The binder covers a patch of short strands and loops on the 1.3S subunit of methylmalonyl-CoA carboxyltransferase from Rothia. Two glutamates lie there among leucines, an isoleucine and a tyrosine, with lysines and an aspartate in the adjoining loops. The binder is a nanobody of 119 residues, numbered sequentially rather than by an antibody scheme. All structures and binding effects described here are computed, not measured.

Target sequence: MPQNSNSPQHPNEHTLHSNQDDLGPTIVCAPFAGYLTLLVGQGEHVDAGQKLAIVEALKVETLVTARTHGRVGRITHTDGSYVTGGQLLLTIVPE

Starting design and initial baseline: EVQLVESGGGVVQPGGSLRLSCAASGSTISGYVLYWYRQAAGIERELIATITRLGNPYYVDSVKGRFTISRDNSENTMYLQMNSLRAEDTGLYYCAARNFFSPDGFKYWGQGTLVTVSS

This is the structural model for those sequences.
Amino acid sequence: MPQNSNSPQHPNEHTLHSNQDDLGPTIVCAPFAGYLTLLVGQGEHVDAGQKLAIVEALKVETLVTARTHGRVGRITHTDGSYVTGGQLLLTIVPE
Amino acid sequence: EVQLVESGGGVVQPGGSLRLSCAASGSTISGYVLYWYRQAAGIERELIATITRLGNPYYVDSVKGRFTISRDNSENTMYLQMNSLRAEDTGLYYCAARNFFSPDGFKYWGQGTLVTVSS
Repeated sequence: MPQNSNSPQHPNEHTLHSNQDDLGPTIVCAPFAGYLTLLVGQGEHVDAGQKLAIVEALKVETLVTARTHGRVGRITHTDGSYVTGGQLLLTIVPE
Repeated sequence: EVQLVESGGGVVQPGGSLRLSCAASGSTISGYVLYWYRQAAGIERELIATITRLGNPYYVDSVKGRFTISRDNSENTMYLQMNSLRAEDTGLYYCAARNFFSPDGFKYWGQGTLVTVSS
């Protein structure tokens, strides 16, 4: 958990020297419980910052956006369905 | 149960504007999440905009600041203002409504109104 924007390289930080971790899908989860509206479909190309979904609770709602570019992989819920906080909504697969 | 009827479609030149209306009957729209979808030839029906029960509008990127969704609960009507129209906006435009308080997520659909953008 980085505390700073440019976390320092500590001498005892470990020896994992792989950039392979950057190749996996990005997981997109609901920020809280509510009803889902999907703004994208499976297989759609997305850019970082692109709007993916809305989660709407009784008194609040939020927009879920892409953190990375890629293609929408699996979408795990149908439009209009209820989701819980932390629940997987979709993945973004690197192109 | 709500019934929806779209109007305002037509033929317009590129760069032009149209305002679509979606009149609701049978229930008030105040408890509903409202949507505009469009369907062009050879493409699945796609969501283009939604306005939540709380009145907040959201848009897909393809309509980037050109379209404005709004609702008027006192007139039981939703609108889509479409500006700077392009040929790729041609299609059949549907309104839809989902009762926020219904657990089944069912959407009610209008019959659609045709928008043609051609020079």

## Variant 1: V33H

Should V33H be adopted, the target is predicted to be held more weakly. The binder's Val33, in CDR1, only grazes target Glu56, and with histidine there the complex cannot be modelled reliably. The larger ring may not fit.

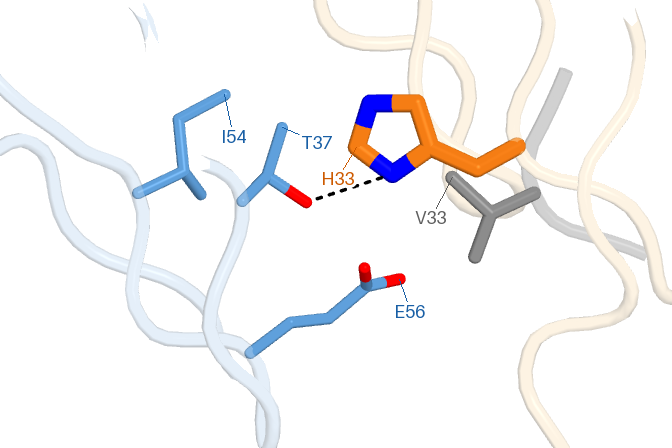
V33H beside target Thr37, Ile54 and Glu56, with the old side chain gray, the new one orange and target residues blue. Only one of the repeated predictions is pictured each time, with dashes for its possible hydrogen bonds; the discussion ignores those that don't recur across predictions.

## Variant 2: F101Y

F101Y likely makes the binder neither tighter nor looser than the baseline. Phe101 in CDR3 rests against target Leu58, while tyrosine only brushes that residue and target Tyr35. The hydroxyl brings no evident benefit, and phenylalanine stays.

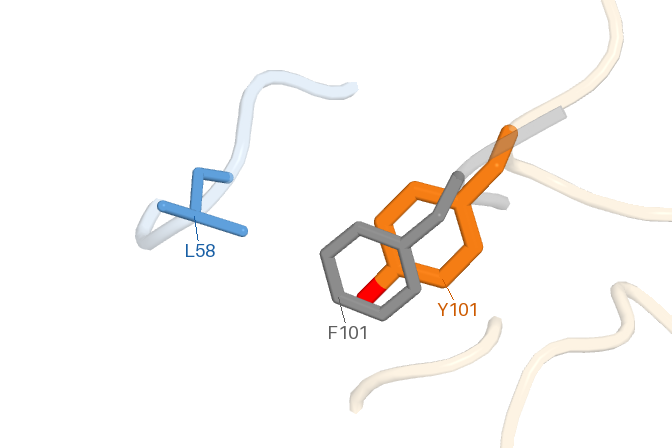
F101Y beside target Leu58.

## Variant 3: Y58F

Once Y58F is in the sequence, affinity is expected to be lower. Tyr58 in CDR2 lies against target Ile54, Glu61 and Leu63 and forms a hydrogen bond to Glu61. Phenylalanine keeps the ring, yet no dependable binding mode emerges, which suggests that the bond from hydroxyl to carboxylate matters.

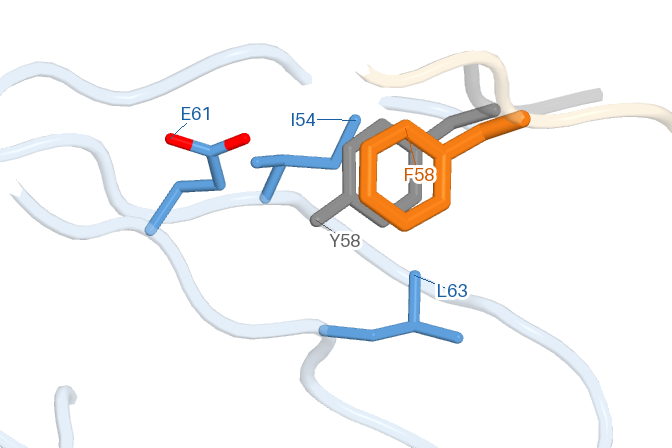
Y58F with target Ile54, Glu61 and Leu63.

## Variant 4: G31E/S102N

The binder with G31E/S102N is predicted to outbind the baseline, and it takes over that role. Position 31 in CDR1 makes no lasting contact before or after. In CDR3, Ser102 has no steady partner, and Asn102 just reaches target Gly80. These contacts do not explain the gain, and neither replacement can be credited alone.

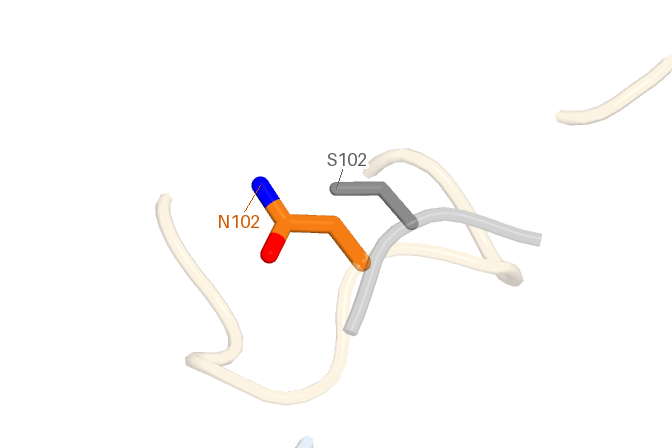
S102N, with no target residue near enough to be drawn.

## Variant 5: N99S

For N99S, the computed effect on complex formation is negligible. Neither asparagine nor serine at this CDR3 position engages the target steadily, and the baseline keeps Asn99.

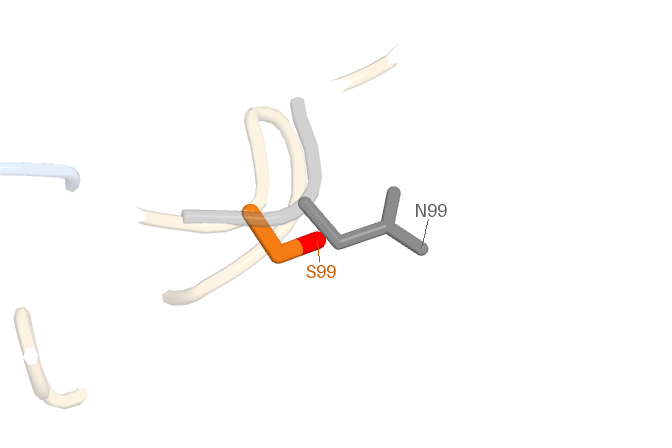
N99S, with no target residue within drawing distance.

## Variant 6: F101Y

Should F101Y be added to the G31E/S102N baseline, the target is expected to be held about as tightly. Either ring sits against target Leu58, so the shared aromatic surface seems sufficient. The baseline stands.

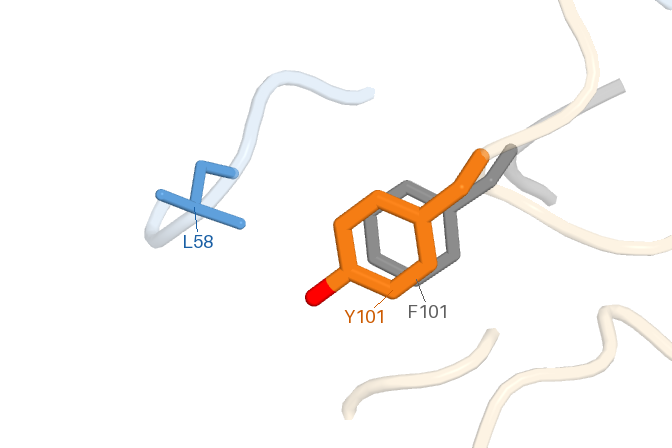
F101Y next to target Leu58.

## Variant 7: T52N/R53F

T52N/R53F is predicted to make a far looser binder. In the baseline's CDR2, Thr52 nestles against target Ile54, Glu56 and Glu61 and hydrogen-bonds to Glu61. Its neighbour Arg53 makes a backbone hydrogen bond with target Glu56, lies along target Leu58 and bonds to that leucine's backbone. The variant has no reliable placement. Phenylalanine lacks arginine's side-chain donors, and asparagine may fit poorly where threonine sits, but the two effects cannot be separated.

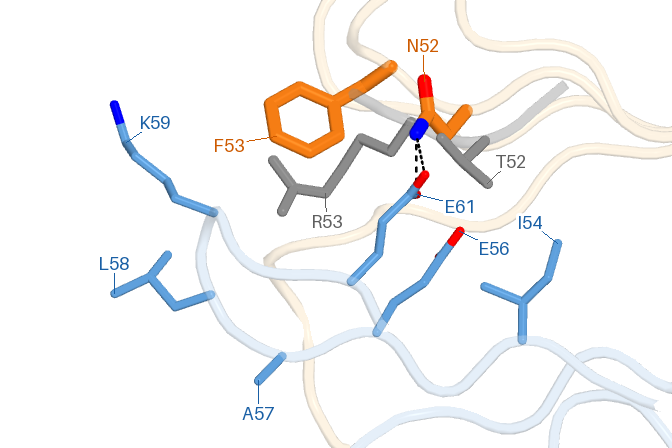
T52N/R53F with target Ile54, Glu56, Leu58 and Glu61.

## Variant 8: T52R/R53V

With T52R/R53V in the sequence, modelled affinity is far lower. The same CDR2 contacts are at stake, and again no convincing complex results. Arginine may be too long for binder position 52, while valine at 53 offers no side-chain hydrogen bond. Keeping a positive charge in the loop is apparently not enough.

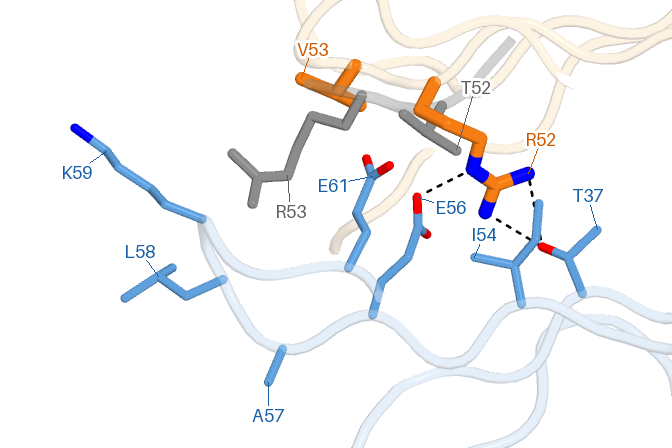
T52R/R53V with target Thr37, Ile54, Glu56, Leu58 and Glu61.

## Variant 9: L54K/K107Q

The binder with L54K/K107Q is predicted to fall far short of the baseline. Leu54 in CDR2 leans on target Lys59 and Val60, and Lys107 in CDR3 forms a salt bridge with target Asp79. The variant's position on the target is uncertain. It could suffer from a positive charge beside target Lys59, from losing the salt bridge, or from both.

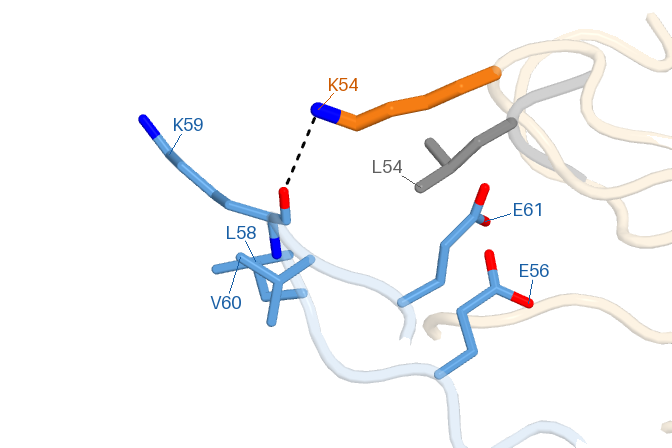
L54K with target Leu58, Lys59, Val60 and Glu61.

## Variant 10: V33T

The computed consequence of V33T is a gain in binding. Where the binder's valine only skims target Thr37 and Glu56, threonine settles against Glu56 and hydrogen-bonds to it. Unlike histidine, it supplies a donor at about valine's size, which plausibly explains the difference.

Elsewhere, binder Arg98 gains a salt bridge to target Glu56. Three contacts disappear: the hydrogen bond from binder Tyr35 to target Asp79, the packing of binder Leu47 against target Leu39, and the backbone bond between binder Arg53 and target Glu56. V33T joins the baseline.

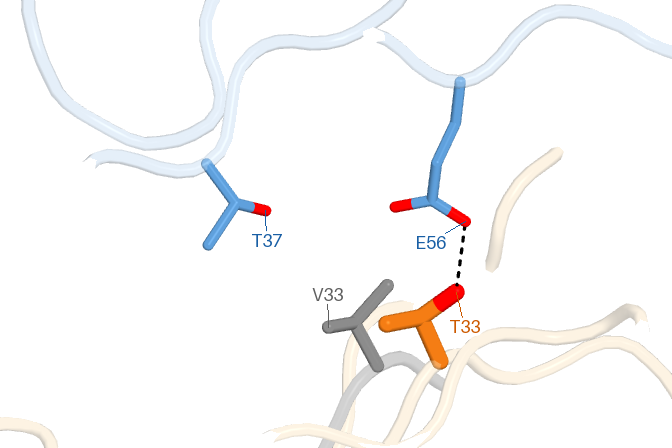
V33T with target Thr37 and Glu56.

## Variant 11: Y58M/R98S

Should Y58M/R98S be adopted, the predicted hold on the target is far weaker. Methionine lacks the ring and hydroxyl that binder Tyr58 presents to target Ile54, Glu61 and Leu63. Serine lacks the reach and charge with which Arg98, in CDR3, meets target Tyr35 and Glu56. No trustworthy complex emerges, perhaps because both glutamates lose a partner.

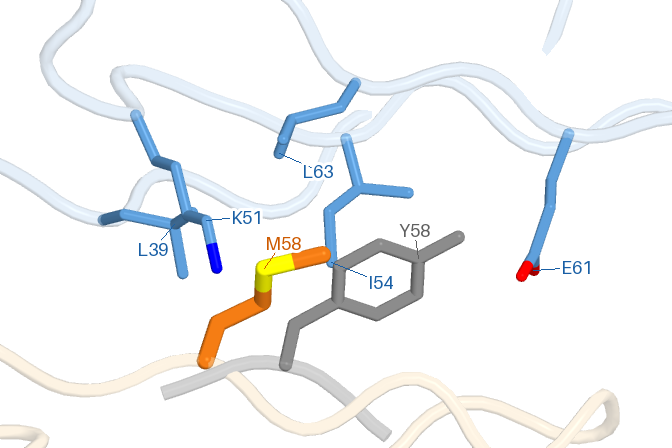
Y58M with target Leu39, Lys51, Ile54, Glu61 and Leu63.

## Variant 12: F101Y

F101Y, now alongside the binder's Thr33, is expected to leave binding about the same. Tyrosine covers target Leu58 as phenylalanine does, and it is not retained.

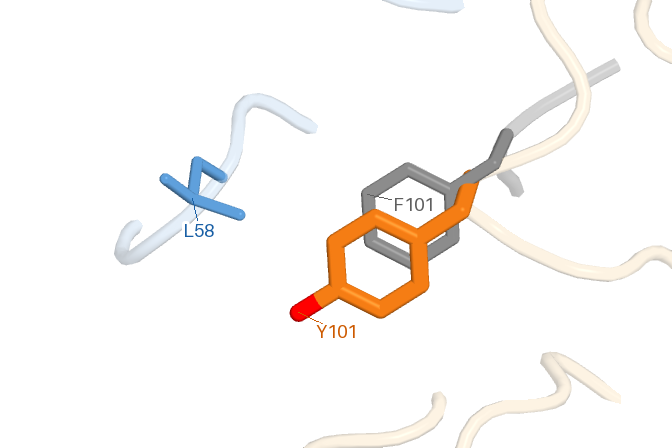
F101Y and target Leu58.

## Variant 13: T33H/Y58L

Once T33H/Y58L is in place, computed affinity is far lower. The replacements remove the hydroxyls that link binder Thr33 to target Glu56 and binder Tyr58 to target Glu61, and the binding mode becomes uncertain. This agrees with variants 1 and 3, although each replacement's share is unknown.

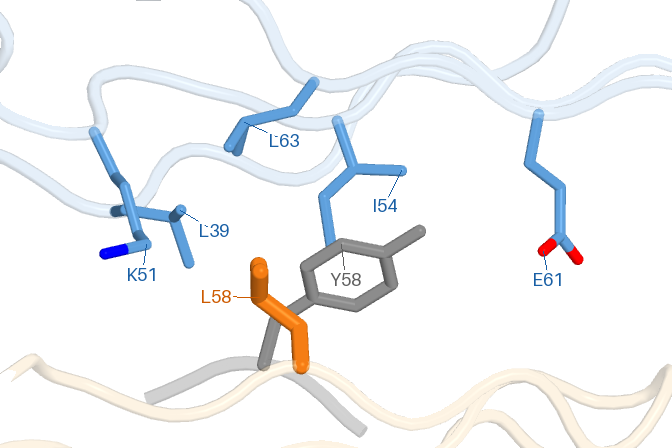
Y58L with target Leu39, Lys51, Ile54, Glu61 and Leu63.

## Variant 14: N102D/F106I

The binder with N102D/F106I is predicted to outbind the baseline by a wide margin, and both CDR3 replacements are carried forward. Binder Ile106 packs against target Asp79, whereas Phe106 has no steady contact. Binder Asp102 gives up the asparagine's faint touch on target Tyr35, and the salt bridge from binder Lys107 to target Asp79 is lost. The loop may seat better, but the contacts hardly explain so large a gain, and neither replacement is tested alone.

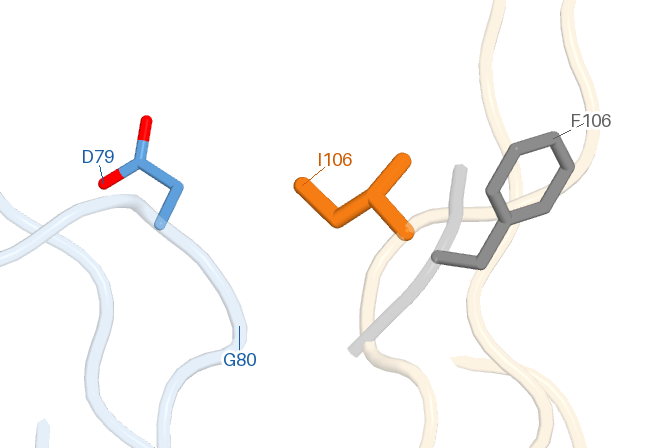
F106I with target Asp79 and Gly80.

## Variant 15: Y59F/R98Y

For Y59F/R98Y, the modelled consequence is a large loss of binding. Position 59 in CDR2 grazes target Leu39 with either ring. Binder Arg98 lies against target Tyr35 and Gly80 and pairs with target Glu56, but Tyr98 holds no steady contact. Binder Tyr37 also loses its hydrogen bond to target Asp79. Binder Phe100 leaves target Ala57 and Leu58, while binder Phe101 picks up target Tyr35 and Ala57.

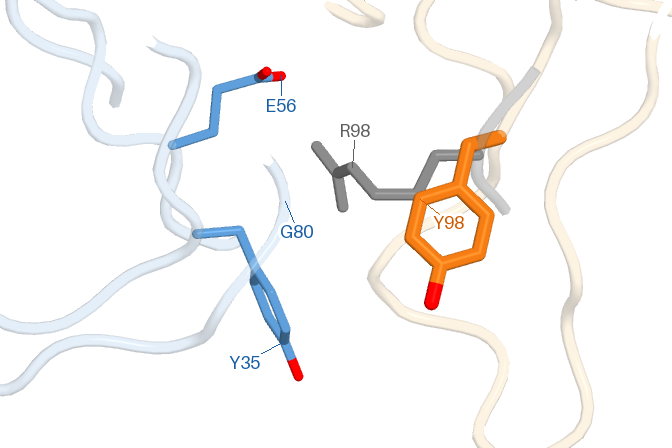
R98Y with target Tyr35, Glu56 and Gly80.

## Variant 16: R98Y

Should R98Y be adopted alone, the target is predicted to be held far more weakly. The contact changes of variant 15 recur, and binder Phe100 also reaches target Gly80. R98Y thus suffices for a large loss, probably because a rigid, neutral ring cannot replace arginine's salt bridge to target Glu56.

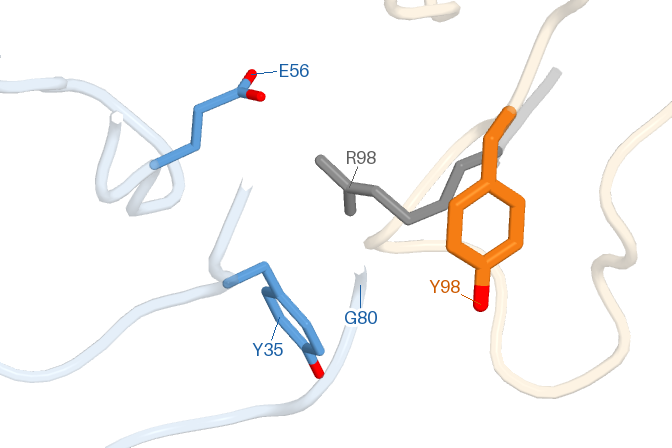
R98Y as a single replacement, with target Tyr35, Glu56 and Gly80.

## The resulting design

The best design is variant 14, which carries G31E/V33T/S102D/F106I relative to the start. It is predicted to bind far better than the starting design, and its interface is modelled with confidence.

Final sequence: EVQLVESGGGVVQPGGSLRLSCAASGSTISEYTLYWYRQAAGIERELIATITRLGNPYYVDSVKGRFTISRDNSENTMYLQMNSLRAEDTGLYYCAARNFFDPDGIKYWGQGTLVTVSS

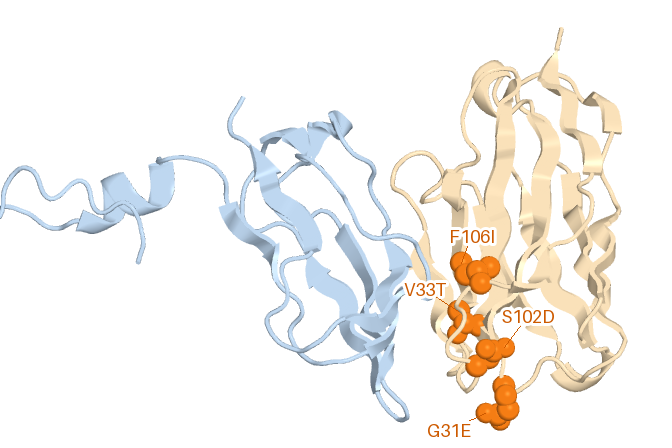
The whole final complex, with the target pale blue, the binder pale orange and side chains that differ from the start as orange spheres.

The predictions favor a binder that gives both target glutamates well-fitted polar partners. Target Glu56 takes a small hydroxyl side chain at binder position 33 and an arginine at 98. Target Glu61 takes hydrogen bonds from binder Thr52, Asn56 and Tyr58, whose ring also covers target Leu39, Ile54 and Leu63.

Around this centre, binder Arg53, Phe100 and Phe101 gather on target Leu58, with tyrosine equally acceptable at 101, and binder Leu54 rests on target Val60. Target Asp79 is met by binder Tyr37 and Ile106, without a salt bridge. Ile106 is favored together with Asp102, and binder Glu31 likewise has support only as part of a pair.

The predictions disfavor histidine at binder position 33, loss of the hydroxyl at 58 and tyrosine in place of Arg98. They also count against the double replacements tried at 52 and 53, and against L54K/K107Q.